Designing a nanobody against formamidopyrimidine-DNA glycosylase

How can a binder cover aromatic rings while also satisfying the charged groups beside them? That is the problem at this site on formamidopyrimidine-DNA glycosylase, a DNA repair enzyme, here from Verrucomicrobiota. All structures and binding effects below are model predictions, so experiments might show something different.

The target sequence: MPELAEVEYFRKRWNPGLGRVVRAVRLNPQARVGRGGDVPAMTKALVGAKLLESFAAAKQMAFRFSGKVWIGVHLGMTGRLEAGDADREPTPYDHFKLMMTGGKELAFVDPRQFGRILFWQGEGVPPWWEKIPPAILSPEFTVGVVEVFLRRRARTAIKAVLLMQERFPGIGNWMADEVLWRAGFHPMAKAGSFGPKSVRKLHTTLREVCAEAMEVIGKDWSDPPDSWLFNHRWKDGGRCPRSKRPLVREDVGGRTTCWSPVRQVLGAERR

The starting nanobody: DVQLQASGGGSVQAGGSLRLSCVASQNLSDFNSTGWYRQVPGSQRERVALIREESMIYAGSVEGRFTISRDNAKNSIYLQMNNLKPEDSAVYYCRARSEKAYWGQGTQVTVSS

In silico complex, binder last:
């Protein structure tokens, strides 16, 4: 599933459309990505509109067009954005396309169709965009905000808490494992057990992992460094890149979770 | 250790198509990414197409013309190359990555005008 940095990378794949005008809209009427939307109104509003700018936040993207038109994109599990010209080969999963001036195509490709296209036209920003919580890299994401949320979720395992988009927008399965591994906290540690030093460390580590992921993956999809847990968590029998000792890879709360038992010991969070 | 066997290269005229195949000696699920790179003599290898998890990414120069795919049952990775251009001529290498990168032997693709 695309997380914070992957979404930023894919947002930029539609950059060839910036400054161009929509000539036609193609939405597969059988596709689930347009569900619950007013496809005729969206099509009418988009034809003749110019793509002005784009944004990524959490696990979502927004594309602003002239005429106060907005398209939201959520990639789901398998969604990706592509751009091409007249020699682009269509795929069976081109569920939404914008045919642009200058012979450019902007495509949303989604084999599993868990993604979503949103439409809004009006003053200001769309309601579905405005409600996204403050980004982890923003100044509004403070140690105090983290502390209050952990207390509210006191009996919940920290791995599950980090996956809650209400407070940790854009953090998914691999980023949560990376954060806990770097910070040295066991994924099953109760959120209410985190002492003040551990809350500060969690906050710092969340921002570090997000910033590094944006620079490596968000920028140009570069290979994550071998020093990250990321490269070692995909199969059983992996070894920790810091301790060189075996990793554990188990299901925690319905999610594959990977951690280092020698680094991430229950009780360490109480400080 | 991990072995990757690439095949399917050859000579074709501009506008033609080729399909590259790469067979891995172990399950593709053991890798965090699998993909294709290419190299022109005197240059560094450049990324052509990659599968990471379920996401597929392409170099801008091939986006819309090339399609990466895999078949987990056959431990195989494919690159369908359509509308080939002379600048696509290169040695093509498959790569599988986990804690380190594993490379296949190259297969030559030559596109004539």
């Amino acid at each position: 599933m695309p997380e914070l940095a992957e979404v930023e990378y894919f947002r930029k794949r539609w950059n060839p459309g910036l400054g161009r005008v929509v000539r036609a809209v193609r939405l597969n009427p059988q596709a689930r990505v347009g569900r619950g939307g007013d496809v005729p109104a969206m099509t009418k509003a988009l034809v003749g509109a110019k793509l002005l700018e784009s944004f990524a936040a959490a696990k979502q993207m927004a594309f602003r067009f002239s005429g106060k038109v907005w398209i939201g994109v959520h990639l789901g599990m398998t969604g990706r954005l592509e751009a091409g010209d007249a020699d682009r080969e269509p795929t069976p999963y081109d569920h939404f396309k914008l045919m642009m001036t200058g012979g450019k195509e902007l495509a949303f490709v989604d084999p599993r169709q868990f993604g979503r296209i949103l439409f809004w036209q009006g003053e200001g920003v769309p309601p579905w965009w405005e409600k996204i919580p403050p980004a982890i890299l923003s100044p509004e994401f403070t140690v105090g905000v983290v502390e209050v949320f952990l207390r509210r979720r006191a009996r919940t395992a920290i791995k599950a808490v980090l996956l809650m988009q209400e407070r940790f927008p854009g953090i998914g399965n691999w980023m949560a494992d990376e954060v806990l591994w770097r910070a040295g906290f066991h994924p099953m540690a109760k959120a209410g057990s985190f002492g003040p030093k551990s809350v500060r460390k969690l906050h710092t580590t969340l921002r570090e992992v997000c910033a590094e992921a944006m620079e490596v993956i968000g920028k140009d999809w570069s290979d994550p460094p071998d020093s990250w847990l990321f490269n070692h968590r995909w199969k059983d029998g992996g070894r920790c890149p810091r301790s060189k000792r075996p990793l554990v890879r188990e299901d925690v709360g319905g999610r594959t979770t990977c951690w280092s038992p020698v680094r991430q010991v229950l009780g360490a969070e109480r400080r | 250790d991990v072995q990757l066997q690439a095949s399917g290269g050859g000579s074709v005229q501009a506008g033609g198509s080729l399909r590259l195949s790469c067979v891995a000696s172990q399950n593709l699920s053991d890798f965090n990414s699998t993909g294709w790179y290419r190299q022109v003599p005197g240059s560094q290898r450049e990324r052509v197409a990659l599968i990471r998890e379920e996401s597929m990414i392409y170099a801008g120069s091939v986006e819309g013309r090339f399609t990466i795919s895999r078949d987990n049952a056959k431990n195989s990775i494919y690159l369908q190359m359509n509308n080939l251009k002379p600048e696509d001529s290169a040695v093509y290498y498959c790569r599988a990555r986990s804690e380190k990168a594993y490379w296949g032997q190259g297969t030559q693709v030559t596109v004539s005008s």

Of the nanobody's three binding loops, CDR2 initially lies against target Tyr9, Phe10 and Trp221, CDR1 meets target Phe230, Trp234 and Lys235, and CDR3 pairs with target Asp223 and Asp226. Framework residues also take part. This starting design is the current lead, and every change is made in the nanobody.

1. Problem: What happens with Asp30→Asn/Glu53→Met/Ile57→Val, spanning CDR1 and CDR2? Solution: Predicted binding is improved, and this design becomes the current lead. Glu53 hydrogen-bonds to the backbone of target Met1 and touches target Trp234, whereas Met53 lies among target Trp174, Phe230 and Trp234, a plausible home for a flexible nonpolar chain. Asn30 and Val57 keep their predecessors' partners, while binder Arg52 gains hydrogen bonds to the target backbone. No single change can claim the credit.

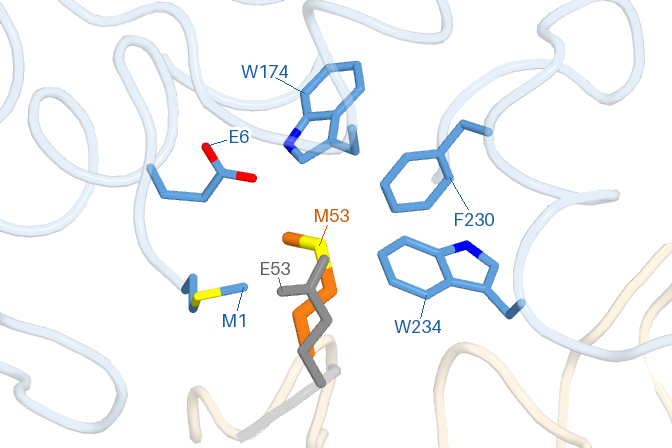
Glu53→Met, with the old side chain gray, the new one orange, and target residues including Trp174, Phe230 and Trp234 blue. Throughout, dashed lines are the polar contacts of just the one model drawn; the description keeps to bonds found in a majority of the models.

2. Problem: How does Ser55→Gly/Tyr58→Trp/Ser98→Trp, in CDR2 and CDR3, compare? Solution: It is far inferior by the score and is dropped. Both tryptophans add contacts, Trp58 with target Tyr9 and Trp221, and Trp98 with the target stretch around Trp234. However, Gly55 gives up serine's packing against target Phe10 and Trp221, and binder Asn32, Arg47 and Arg52 each lose an interaction. The added bulk may disturb the existing fit.

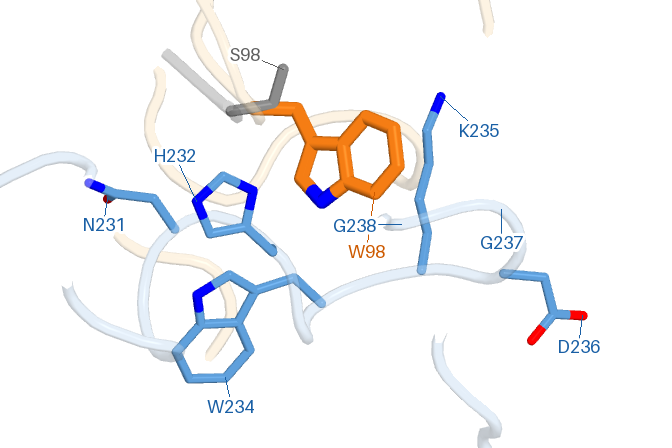
Ser98→Trp beside target His232, Trp234 and Lys235.

3. Problem: What does Ser55→Lys do alone in CDR2? Solution: Predicted binding is essentially unchanged, so Ser55 stays. Lysine preserves the contacts with target Phe10 and Trp221, reaches target Pro2, and hydrogen-bonds to the backbone of target Gly76 and Met77. The cost of confining a long, charged chain may cancel those gains.

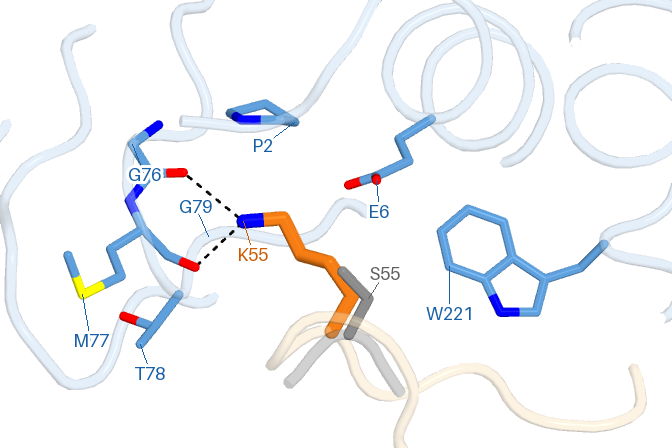
Ser55→Lys with target Pro2, Gly76, Met77 and Trp221.

4. Problem: What follows from Met53→Glu/Ser98→Gly, in CDR2 and CDR3? Solution: The modelled interaction stays about as strong, and the current lead stands. Glu53 retains target Trp234 but loses target Trp174 and Phe230, while position 98 hardly engages the target either way. Binder Arg52 also loses polar contacts. These losses do not explain the tie, which cautions against calling Met53 essential.

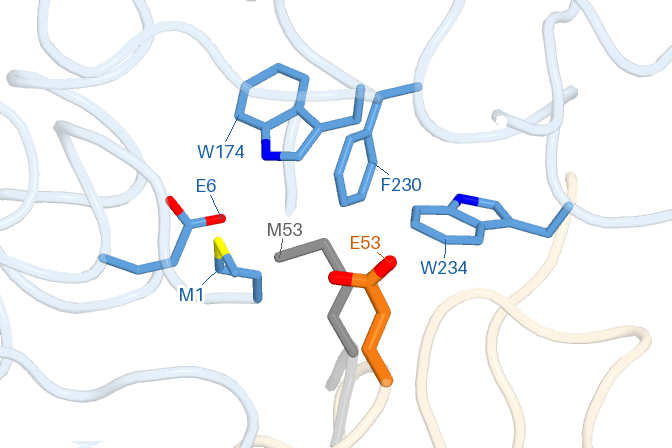
Met53→Glu near target Trp174, Phe230 and Trp234.

5. Problem: How does CDR2 respond to Met56→Gln/Val57→Gly/Tyr58→Leu? Solution: Predicted binding is greatly reduced, and the changes are discarded. Gln56 still rests against target Arg80, and the Leu58 backbone gains a hydrogen bond to target Tyr9. Gly57, though, has no side chain to fill valine's place against target Tyr9, Phe10 and Trp221. Lost packing and a looser backbone are likely contributors, although this change is not tested alone.

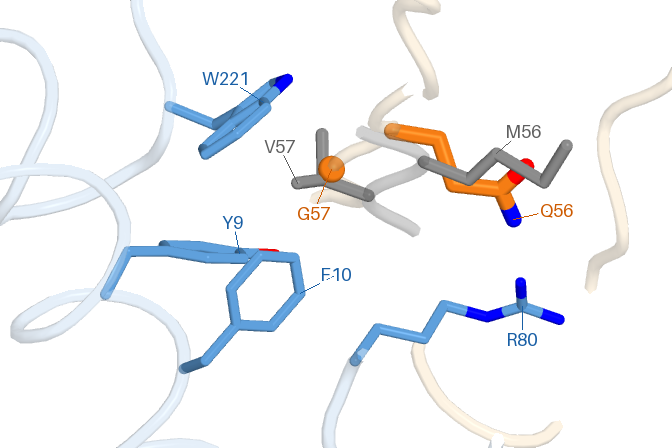
Met56→Gln/Val57→Gly with target Tyr9, Phe10, Arg80 and Trp221.

6. Problem: What is the effect of Arg97→Tyr/Ser98→Leu in CDR3? Solution: By the score, this design is far inferior to the current lead, which stays. Arg97 forms a salt bridge with target Asp226, something neutral tyrosine cannot do. That loss may matter, but the new binding geometry is too uncertain to say what either replacement touches.

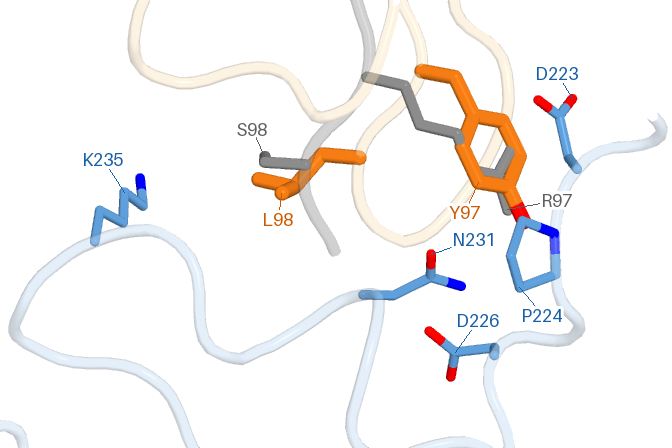
Arg97→Tyr/Ser98→Leu with target Asp223, Asp226 and Lys235.

7. Problem: Does Arg97→Lys in CDR3 make a difference? Solution: The modelled interaction gets stronger, and Lys97 joins the current lead. Lysine keeps the salt bridge to target Asp226 and adds packing against target Asp223, although binder Glu63 loses its salt bridge to target Arg13. The smaller charged group may fit this acidic loop more easily.

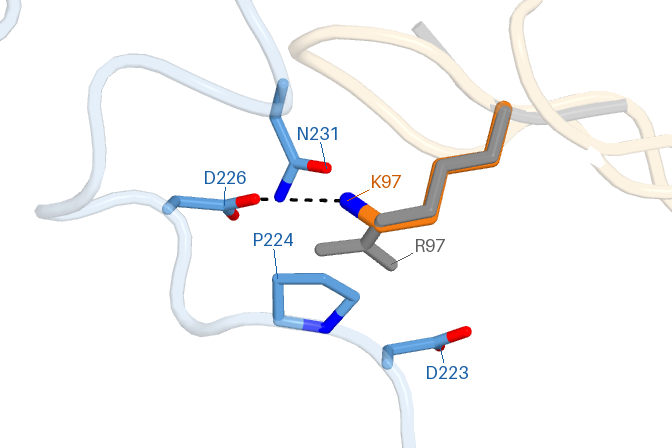
Arg97→Lys beside target Asp223 and Asp226.

8. Problem: Where does Asn32→Phe/Ser98→Gln, in CDR1 and CDR3, leave the design? Solution: Predicted binding is reduced, so neither change is kept. Phe32 packs against target Phe230, Asn231 and Trp234 but lacks asparagine's hydrogen bond to target Asn231. Gln98 gains a hydrogen bond to target Lys235, while binder Asn30 loses touch with that lysine and binder Glu99 loses its backbone bond to target Asn231. The larger side chains may crowd their neighbours.

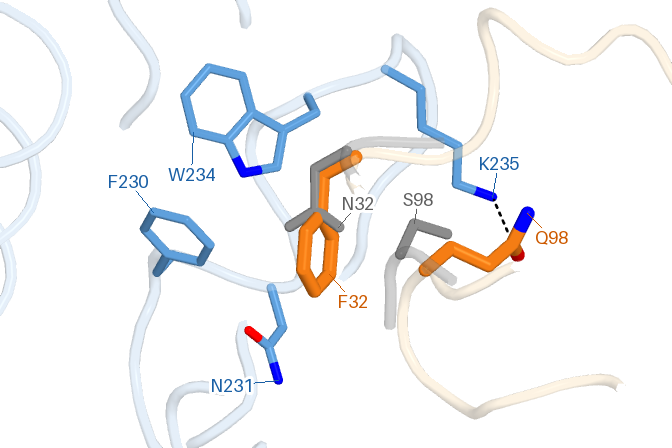
Asn32→Phe/Ser98→Gln with target Phe230, Asn231, Trp234 and Lys235.

9. Problem: What comes of Leu50→Arg in CDR2? Solution: The modelled interaction gets much weaker, and Leu50 remains. Leucine only grazes target Trp221, whereas arginine packs against it, bonds to its backbone and forms a salt bridge with target Asp223. Meanwhile, binder Arg52 loses its own bond to that backbone. The new arginine may compete with Arg52 and concentrate too much positive charge, so attractive contacts alone are a poor guide.

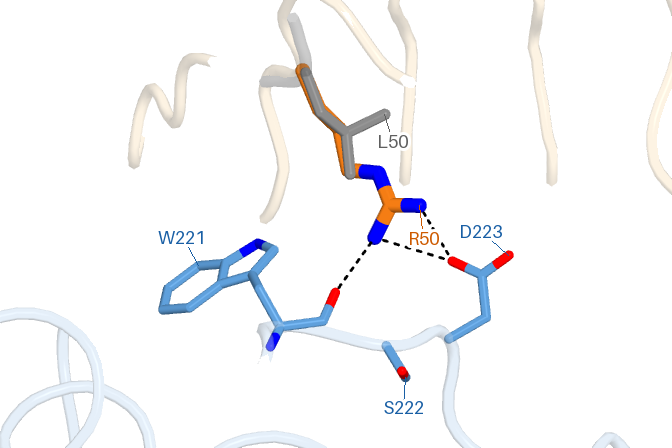
Leu50→Arg next to target Trp221, Ser222 and Asp223.

10. Problem: How does Glu99→Ser in CDR3 fare? Solution: It is about level by the score, and the current lead keeps Glu99. Serine gives up the backbone hydrogen bond to target Asn231 and the packing against target His232. Those interactions seem to bring little net benefit, perhaps because water can replace them.

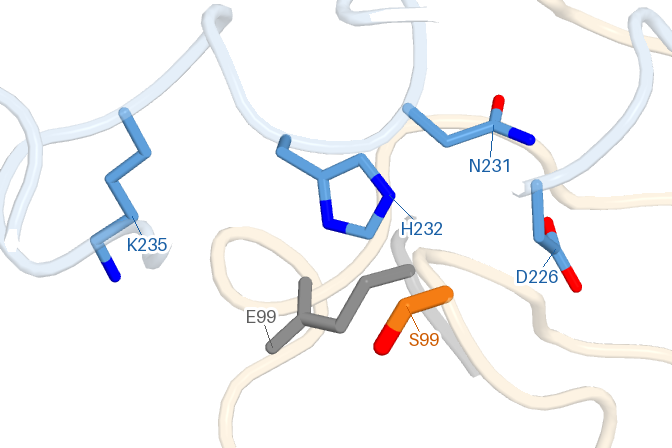
Glu99→Ser near target Asn231 and His232.

11. Problem: What does Glu54→Tyr/Ser98→Tyr bring to CDR2 and CDR3? Solution: Predicted binding is reduced, and the pair is set aside. Position 54 makes only marginal contact before and after. Tyr98 packs against target His232, Trp234 and Lys235 and bonds to their backbone, but binder Asn30, Asn32 and Glu99 lose interactions nearby. As in design 2, a large ring at 98 may gain contacts at its neighbours' expense.

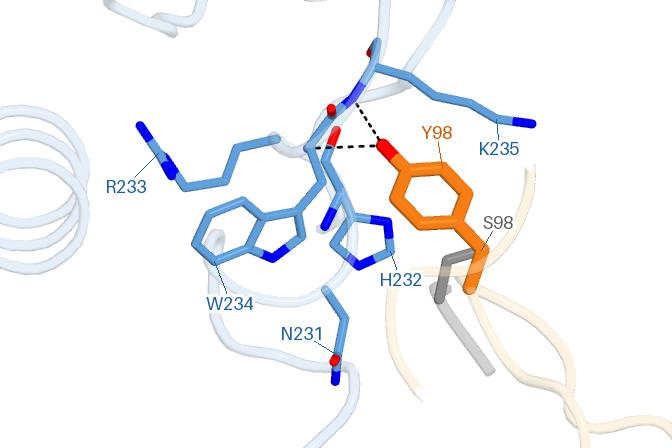
Ser98→Tyr with target His232, Trp234 and Lys235.

12. Problem: What happens when CDR2 carries Leu50→Met/Arg52→Ile? Solution: The design is inferior by the score and goes no further. Arg52 bonds to the backbone of target Trp221 and Ser222, lies against target Trp221 and Phe230, and pairs with target Asp223. Isoleucine keeps only the tryptophan packing, and Met50 finds no lasting partner. Losing arginine's combination of reach, charge and hydrogen bonding is the likely cost.

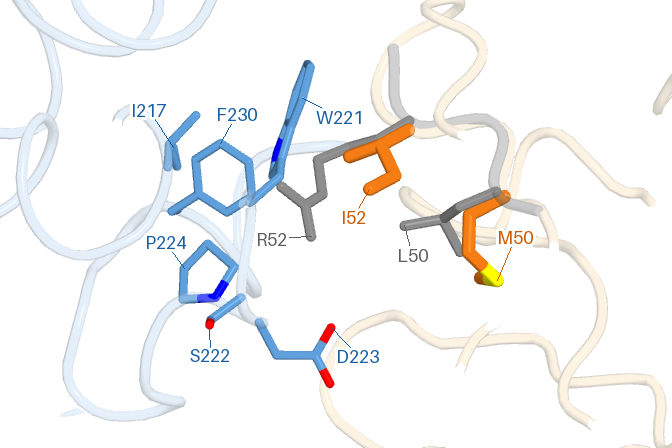
Leu50→Met/Arg52→Ile with target Trp221, Ser222, Asp223 and Phe230.

13. Problem: How does Asn32→Ala/Ser98→Gly, in CDR1 and CDR3, compare? Solution: It is superior by the score and becomes the current lead. Ala32 gives up the hydrogen bond to target Asn231 but touches target Phe230 as well as Trp234. Gly98, like serine, makes little contact, and binder Lys97 no longer packs against target Asp223. A methyl group may suit the aromatic surface, and glycine may relax the loop, but their effects are not separated.

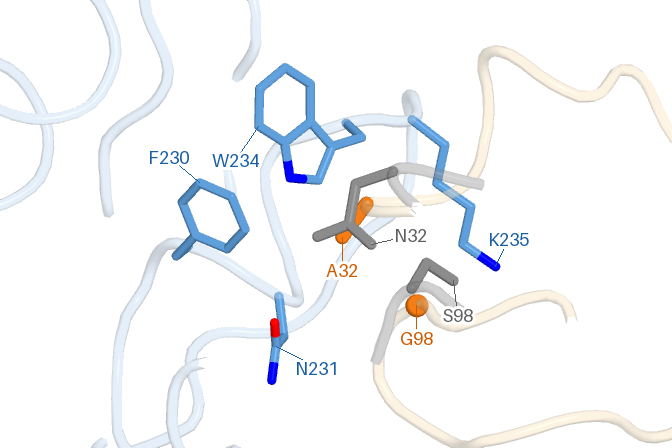
Asn32→Ala/Ser98→Gly beside target Phe230, Asn231 and Trp234.

14. Problem: What results from Phe31→Leu/Arg52→Pro/Tyr58→Asn, across CDR1 and CDR2? Solution: The modelled interaction gets far weaker, so the current lead is retained. Positions 31 and 58 remain peripheral, while Pro52 keeps only arginine's packing against target Trp221. The nanobody shifts, with binder Glu54 losing its salt bridge to target Arg112 and binder Ser55 leaving target Phe10 and Trp221. Proline may both remove an anchor and reshape the loop.

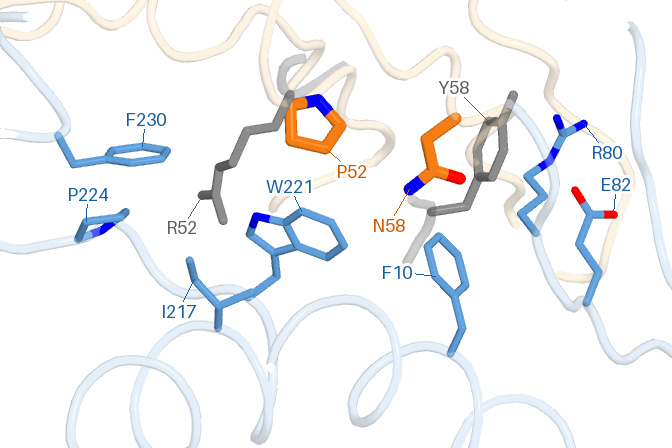
Arg52→Pro/Tyr58→Asn with target Phe10, Arg80, Trp221 and Phe230.

The best overall is design 13, whose predicted binding is greatly improved over the start, with a confidently modelled interface. It carries Asp30→Asn/Asn32→Ala/Glu53→Met/Ile57→Val/Arg97→Lys/Ser98→Gly.

Its sequence: DVQLQASGGGSVQAGGSLRLSCVASQNLSNFASTGWYRQVPGSQRERVALIRMESMVYAGSVEGRFTISRDNAKNSIYLQMNNLKPEDSAVYYCRAKGEKAYWGQGTQVTVSS

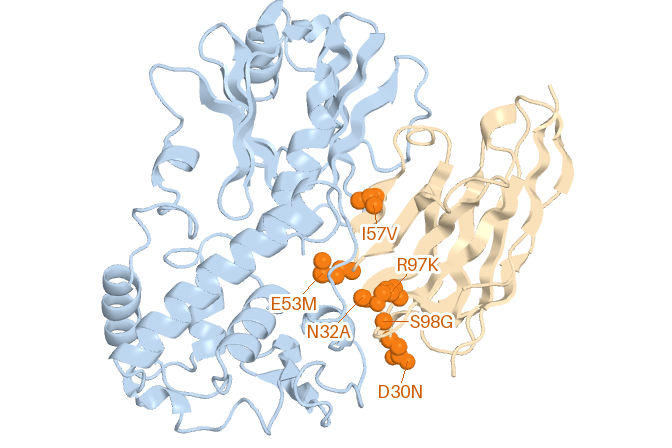
The final complex, with the target pale blue, the nanobody pale orange, and side chains that differ from the start as orange spheres.

What does this target want from a binder? The predictions favor surrounding target Trp221 with binder Arg47, Arg52, Ser55 and Val57. The arginines supply packing and hydrogen bonds to the target backbone, while valine offers a compact nonpolar surface. Position 55 accepts serine or lysine. Near target Trp234, the favored design has a small Ala32 and a flexible Met53, though glutamate at 53 ties when paired with Gly98. Positive side chains at binder positions 95 and 97 meet target Asp223 and Asp226, with lysine preferred over arginine at 97.

The predictions disfavor arginine at binder position 50. More tentatively, since these changes come in combinations, they argue against removing Arg52 or the charge at 97, placing glycine at 55 or 57, replacing Tyr58, or enlarging 32 or 98.